Student: Which surface of the target, 60S ribosomal protein L27, does this nanobody cover?

The target sequence: MFSVVLQGRHAGKKVVVIKQQDEGTKEHGFPYVIAAGIERYPLKVTKSMGAKKLARRSKIKPFIKVINYNHLFPTRYALELEGLKGVVSNDTFKEVSQREEAKKAIKKLFEERYQSGKNRWFFTPLRF

The starting nanobody: EVQLVESGGGLVQAGGSLRLSCVASGIDIEDYALAWYRQPPGNERDWVATIRLERKRYADSVKGRFTVSRDNAKNTLYLQMNSLEPEDTATYYCWDLEDDIWGQGTLVTVSS

Predicted structure:
């Protein structure tokens, strides 16, 4: 399910919830989600582009972040991205290398989804 | 084409109440995520409240004092503001966060 971040550093950003933790944890004493979004958006593409140009213009820089559940708001847009399940764990943010591996996986999934032409709303930035 | 038009702003004394309206066209607001933001003079926009269906969220600074609601028959979003403080002075905007459409804003001034 696609959501929008309401306040904080990423306010106005579209995100997908990867993992939800309703009761909090020792590290985060509040209900939270781990969400992925887009830091740098891809360029416009068409089906007529050659593979090299298509790949270059489809590059996406993602972010992942722990977000207070009360600062997210779910939209009417649905998402089924099968590869996102298990991409992160509670330990992902404990190590820089684990966070970078999660980002690489998310980047690949986002770029493949963008190139397929699905979920166009998510890949269009809000003018927040 | 989606359009949002705010109204109901004005001058009010501290402790007073005011109700803002946001009339929508081009969408059926019942299923849309809509928000109120405010921009204090010389500052950036701050989130106030968001509503979709029966789900509402409020910024901590307004919780308990402001209520967001809608009237589906009038296709209108409301913000009821109670116990107003001078720090609530701002231009208030409604935002269709799904279509990324903003209203023009309505000015609220809270005098001491």
């Amino acid at each position: 399910m696609f959501s929008v971040v309401l306040q904080g550093r990423h306010a106005g950003k579209k995100v997908v919830v990867i993992k939800q933790q309703d009761e909090g944890t020792k590290e985060h004493g509040f209900p939270y989600v781990i969400a992925a979004g887009i830091e740098r958006y891809p360029l416009k593409v068409t089906k007529s582009m050659g593979a090299k140009k298509l790949a270059r213009r489809s590059k996406i820089k993602p972010f992942i972040k722990v977000i207070n559940y009360n600062h997210l708001f779910p939209t009417r847009y649905a998402l089924e991205l099968e590869g996102l399940k298990g991409v992160v764990s509670n330990d992902t943010f404990k190590e820089v290398s684990q966070r970078e591996e999660a980002k690489k996986a998310i980047k690949k999934l986002f770029e493949e989804r963008y190139q397929s032409g699905k979920n166009r709303w998510f890949f269009t930035p809000l003018r927040f | 084409e989606v359009q949002l038009v705010e109204s109901g702003g004005g001058l009010v004394q501290a402790g007073g109440s005011l109700r803002l309206s946001c009339v929508a066209s081009g969408i059926d607001i019942e299923d849309y995520a809509l928000a109120w933001y405010r921009q204090p003079p010389g500052n950036e926009r701050d989130w106030v409240a968001t509503i979709r269906l029966e789900r509402k969220r409020y910024a901590d600074s307004v919780k308990g004092r402001f209520t967001v609601s809608r009237d589906n028959a009038k296709n209108t979003l409301y913000l009821q503001m109670n116990s107003l403080e001078p720090e609530d002075t701002a231009t208030y905007y409604c935002w269709d966060l799904e279509d990324d459409i903003w209203g023009q804003g309505t000015l609220v001034t809270v005098s001491s």

Tutor: It covers a patch of strands and loops formed by target V4 to Q7, F73 to Y77, and the C-terminal end from W121 to F128. The structures and binding outcomes here all come from computation, not from experiment. Numbering runs sequentially along each chain, without an antibody scheme. Swaps are always in the binder, and each mutant is made from and compared with the template, our best design so far.

Student: L97 in CDR3 rests against target V4. What is the expected binding outcome of L97→Q?

Tutor: Probably much weaker binding, with no reliable pose. A polar amide seems a poor partner for valine.

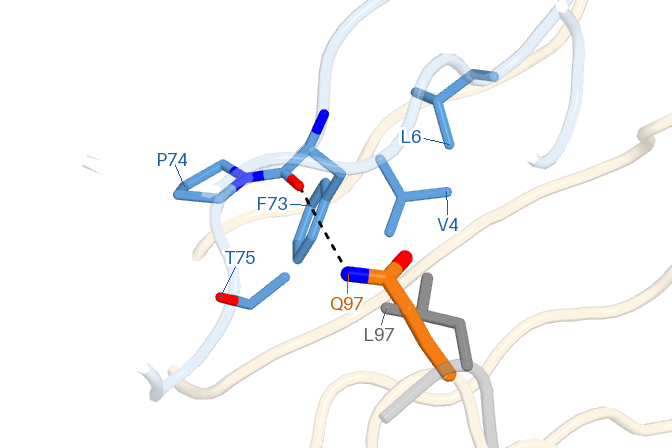
L97→Q near target V4, L6 and F73, with the old side chain gray, the new one orange and target residues blue. In every panel, a dashed line is a polar contact in that particular model; some don't hold up in repeat predictions, and the text doesn't count them.

Student: In CDR2, R55 touches target F73 and P74, and R57 touches F73. CDR3's D100 touches target L126 and hydrogen-bonds to R127's backbone. Do R55→Y, R57→Y and D100→T give a stronger binder than the template?

Tutor: No, a far weaker one is predicted. Its placement is uncertain, and no single swap can be blamed.

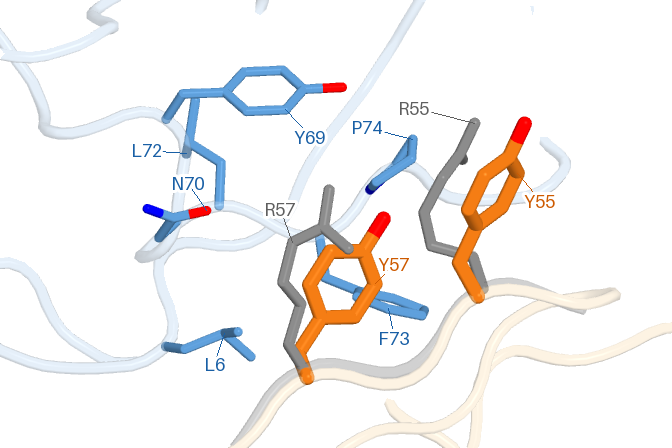
R55→Y and R57→Y, overlaid on the template's pose, near target L72, F73 and P74.

Student: CDR2's T50 sits against target L6 and F73. Is T50→H an improvement or a regression?

Tutor: A large predicted regression, without a convincing pose. Histidine may be too bulky or polar between those hydrophobic side chains.

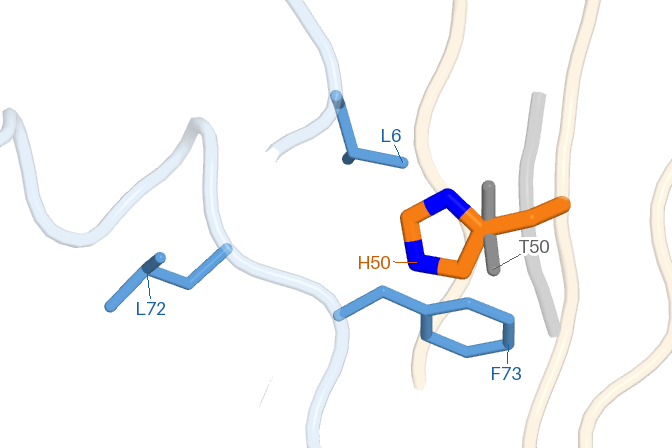
T50→H beside target L6, L72 and F73.

Student: A33 in CDR1 touches target F73. Is A33→S a stronger binder?

Tutor: No, it is expected to bind about as well, so we keep alanine. Serine still meets F73 and adds a hydrogen bond to target P74's backbone, which may only repay the cost of taking its hydroxyl out of water.

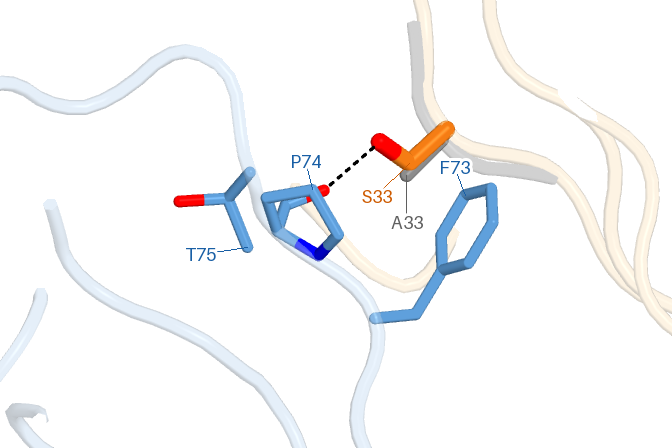
A33→S beside target F73, P74 and T75.

Student: Back to R55, lying on target F73 and P74. Is R55→L predicted to be the better binder?

Tutor: Yes, predicted better, and it becomes the template. Leucine keeps both contacts, and binder R57 gains a hydrogen bond to target L72's backbone. An uncharged, greasy side chain plausibly suits those nonpolar rings.

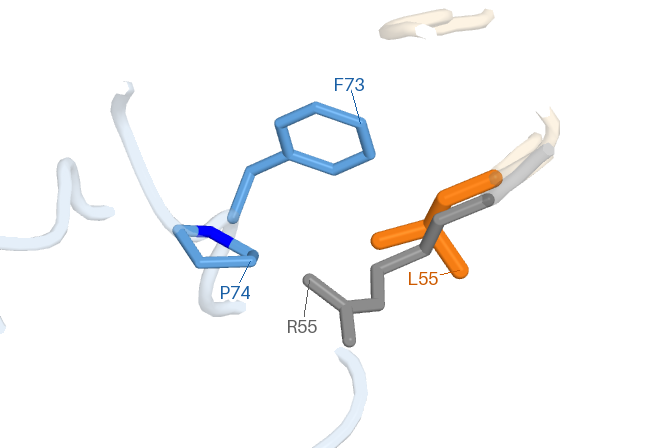
R55→L beside target F73 and P74.

Student: L55 now covers that pair, while R57 touches target F73 and bonds to L72. What should we expect from L55→Y with R57→V?

Tutor: Probably a steep drop in binding, and no dependable pose. Valine cannot make arginine's hydrogen bond, though the larger tyrosine could also be responsible.

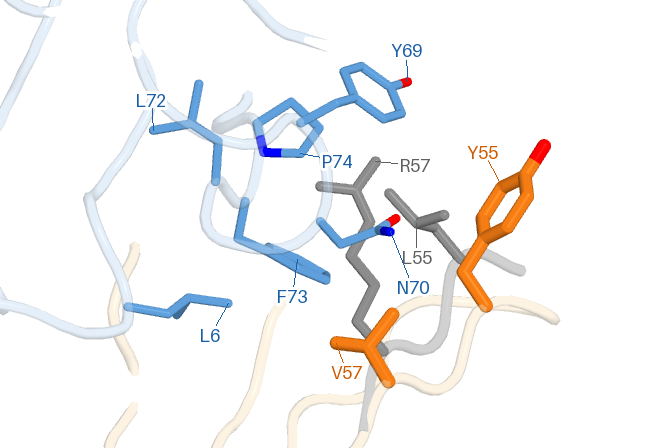
L55→Y and R57→V near target L72, F73 and P74.

Student: CDR1's Y32 leans on target R76 and hydrogen-bonds to it, and L97 touches target V4. Does Y32→F with L97→F bind more strongly than the template?

Tutor: Yes, by prediction, and both swaps carry forward. F32 stays on R76 without the hydrogen bond. F97 reaches target F73 and T75 as well as V4, and binder W102 gains a bond to target R127's backbone. The larger ring may fill the hydrophobic patch better, but neither swap is tested alone.

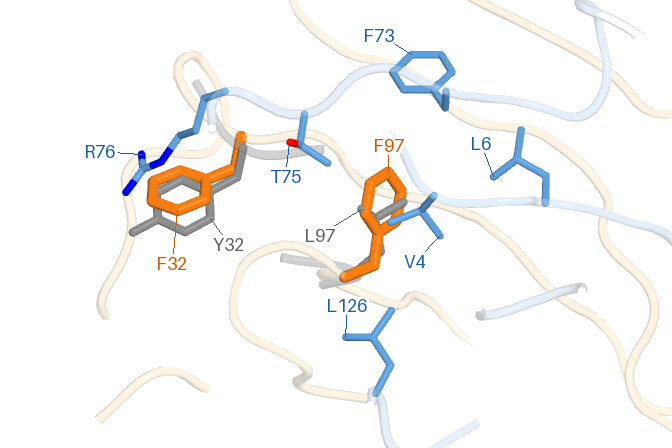
Y32→F and L97→F near target V4, F73, T75 and R76.

Student: CDR3's E98 lies along target T75, R76 and Y77, hydrogen-bonding to R76's backbone and, through its own backbone, to W121. Is E98→H an improvement or a regression?

Tutor: A predicted regression, so E98 stays. Histidine keeps those contacts, while binder R52 picks up target T75 and binder W95 picks up target V4. The contacts don't explain the drop.

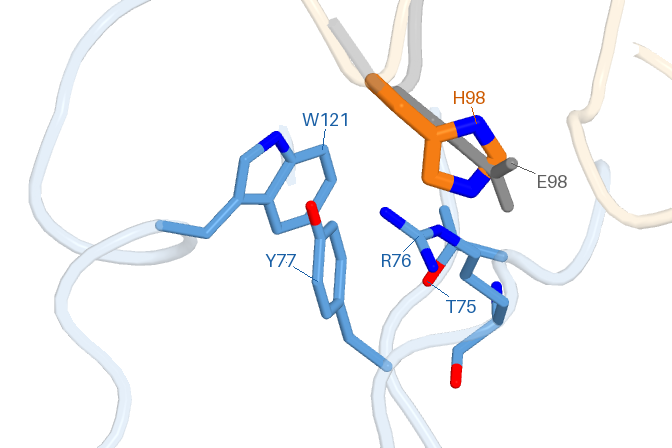
E98→H beside target T75, R76, Y77 and W121.

Student: F32 touches target R76, and T50 touches L6 and F73. In this template, R57 meets target Y69, N70 and F73 and bonds to the Y69 and L72 backbones. Do F32→K, T50→L and R57→L make a stronger binder?

Tutor: No, the prediction is far weaker, with no settled pose. Lysine could repel R76, L50 could crowd its site, and L57 cannot make those bonds. The causes can't be separated.

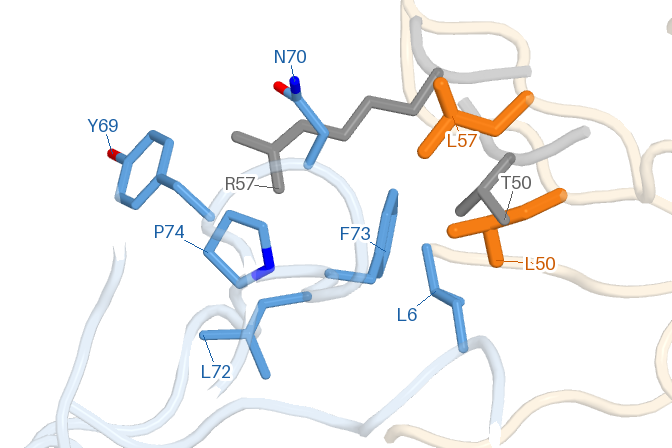
T50→L and R57→L near target L6, Y69, L72 and F73.

Student: F32 meets target R76, L55 meets F73 and P74, and F97 meets V4, F73 and T75. Is the mutant with F32→L, L55→F and F97→M predicted to be better?

Tutor: No, predicted worse. L32 keeps R76, but F55 loses P74, and M97 trades F73 and T75 for target L6 while keeping V4. Binder R52 gains target T75. All three remain hydrophobic, so shape may be what matters.

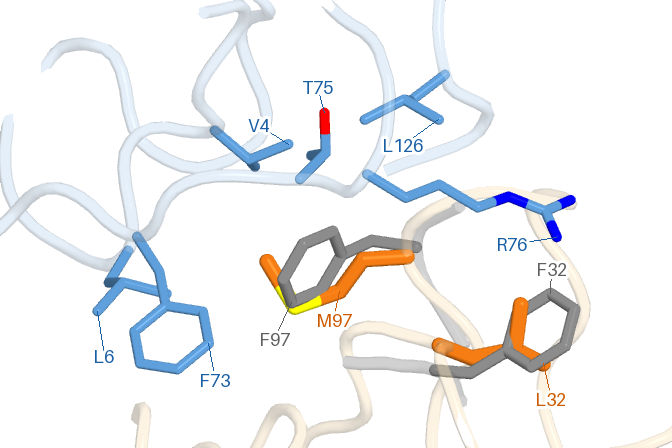
F32→L and F97→M near target V4, L6, F73 and R76.

Student: D100 now has a salt bridge and backbone hydrogen bonds with target R127, and touches L126. F32 sits on target R76, and R57 along the Y69 to F73 stretch. What is expected of F32→D, R57→V and D100→Q?

Tutor: Probably greatly diminished binding, with no clear docking position. Losing the salt bridge or R57's hydrogen bonds could matter, as could putting a charge at 32.

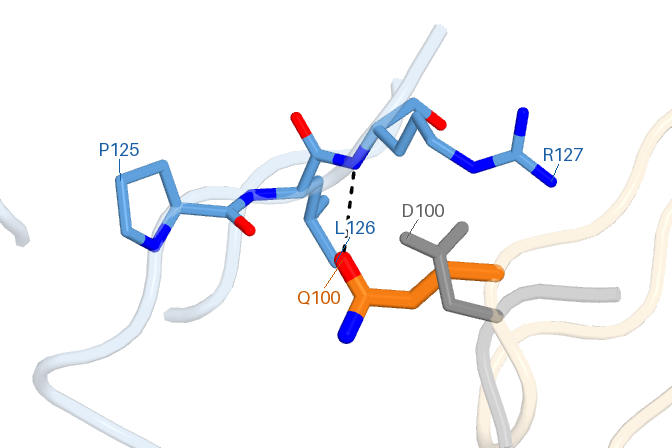
D100→Q beside target P125, L126 and R127.

Student: CDR2's R52, L55 and R57 all touch target F73, with L55 also on P74 and R57 bonded to Y69 and L72. Do R52→K, L55→H and R57→L outdo the template?

Tutor: No, predicted binding is far weaker and the pose is unresolved. Every mutant replacing R57 has fared badly, which suggests it matters, though other swaps always come with it.

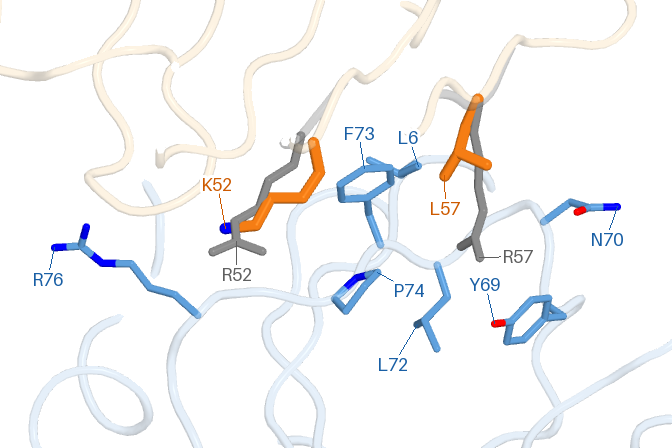
R52→K and R57→L, overlaid on the template's pose, near target Y69, L72 and F73.

Student: Consider E98 again, along target T75 to Y77 and bonded to R76 and W121. Is E98→M an improvement or a regression?

Tutor: A severe regression in the model, which finds no trustworthy pose. Methionine has similar length but probably cannot replace the side-chain hydrogen bond to R76's backbone.

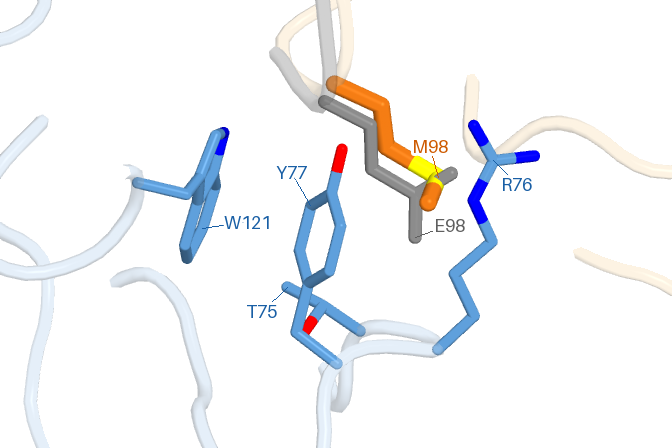
E98→M beside target T75, R76, Y77 and W121.

Student: With E98 making those same contacts, is E98→Y a stronger binder?

Tutor: No, it is predicted to be much weaker and cannot be placed reliably. Tyrosine can hydrogen-bond, but its hydroxyl may sit too far out on a bulky ring.

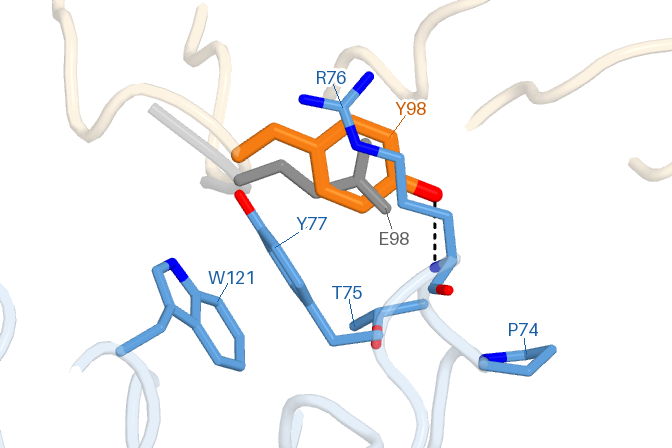
E98→Y near target T75, R76, Y77 and W121.

Student: R52 touches target F73, and E98 still lines T75 to Y77. Is R52→L with E98→G predicted to be better?

Tutor: No, predicted far worse, with the pose in doubt. Glycine removes the side chain at 98 and may loosen CDR3, although L52 could contribute too.

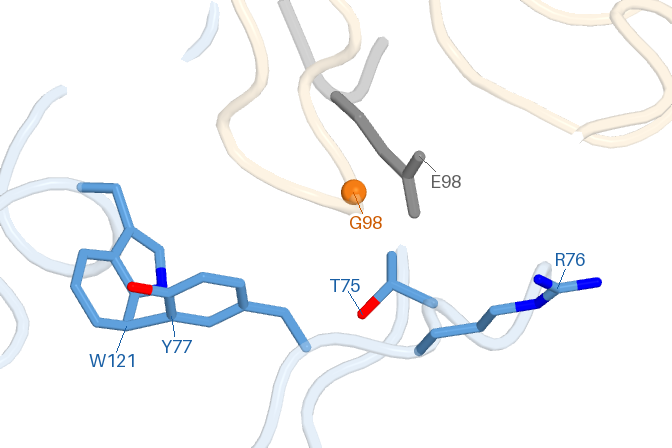
E98→G beside target T75, R76, Y77 and W121.

Student: F32 lies on target R76, and F97 on V4, F73 and T75. What outcome is expected for F32→Q with F97→S?

Tutor: Probably a large loss of binding, and no credible pose. Small, polar serine would leave that patch uncovered, echoing L97→Q, but Q32 may share the blame.

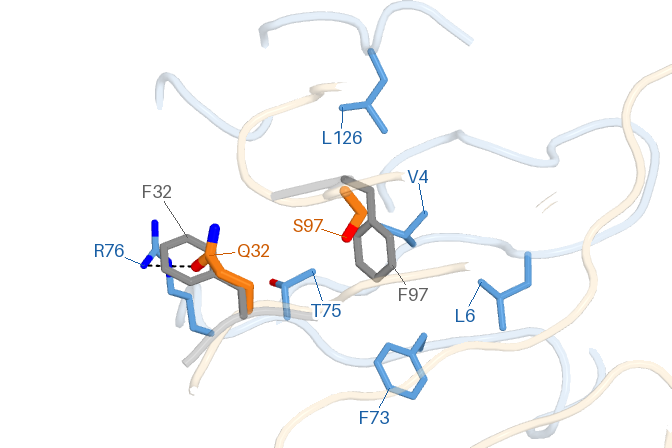
F32→Q and F97→S near target V4, F73, T75 and R76.

Student: R52 rests on target F73. Is R52→K alone stronger than the template?

Tutor: No, they are computed to be equivalent, so R52 stays. Lysine keeps the F73 contact, though binder E98 loses target Y77. Either long, positive side chain seems to serve, so the earlier triple mutant containing K52 probably suffered from its other swaps.

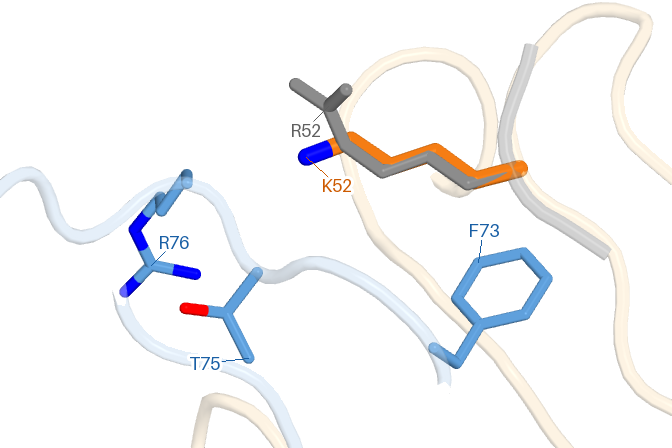
R52→K beside target F73, T75 and R76.

Student: F32 touches target R76, A33 touches F73, and E98 lines T75 to Y77, bonding to R76 and W121. Are F32→I, A33→G and E98→H together an improvement or a regression?

Tutor: A predicted improvement, and all three are kept. I32 only grazes R76, G33 has no consistent contact, H98 preserves glutamate's contacts, and binder W95 gains target V4. Since E98→H alone is predicted worse, its surroundings evidently matter. Smaller CDR1 side chains may let the loops settle differently, but the contacts don't establish that.

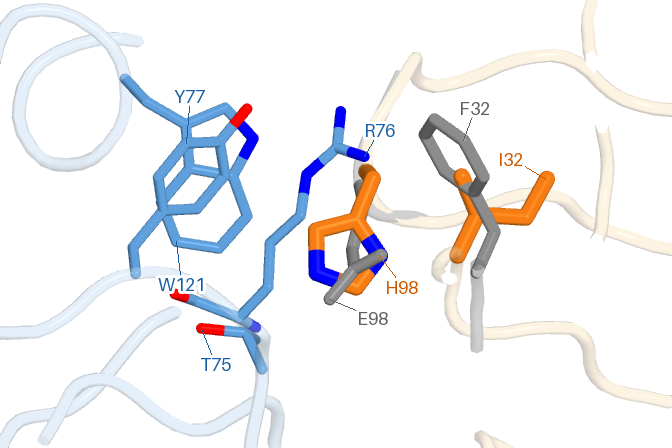
F32→I and E98→H near target T75, R76, Y77 and W121.

Student: Which design is best overall?

Tutor: That last one, with a confident modelled interface and far better predicted binding than the start. It carries Y32→I, A33→G, R55→L, L97→F and E98→H.

Its sequence: EVQLVESGGGLVQAGGSLRLSCVASGIDIEDIGLAWYRQPPGNERDWVATIRLELKRYADSVKGRFTVSRDNAKNTLYLQMNSLEPEDTATYYCWDFHDDIWGQGTLVTVSS

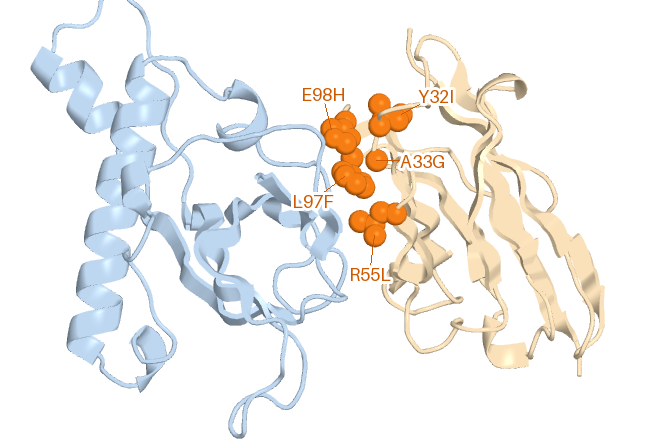
The final complex, with the target pale blue, the binder pale orange and side chains that differ from the start as orange spheres.

Student: So what does this target want from a binder?

Tutor: The predictions favor hydrophobic cover over target V4, F73 and P74, with phenylalanine at binder position 97 and leucine at 55. They favor keeping the small T50 against target L6 and F73, and either arginine or lysine serves at 52.

Around that core, they favor hydrogen bonds to the target's backbone: from R57 to Y69 and L72, from glutamate or histidine at 98 to R76, and from D100 to R127, with a salt bridge too. Neither R57 nor D100 is tested alone. Binder Y37, W47, W95 and W102, never swapped, cover target L6, Q7, L126 and F128.

The predictions argue against polar side chains at 97, histidine at 50, and methionine or tyrosine at 98. Histidine at 98 is favored only alongside I32 and G33, which themselves need little contact with the target.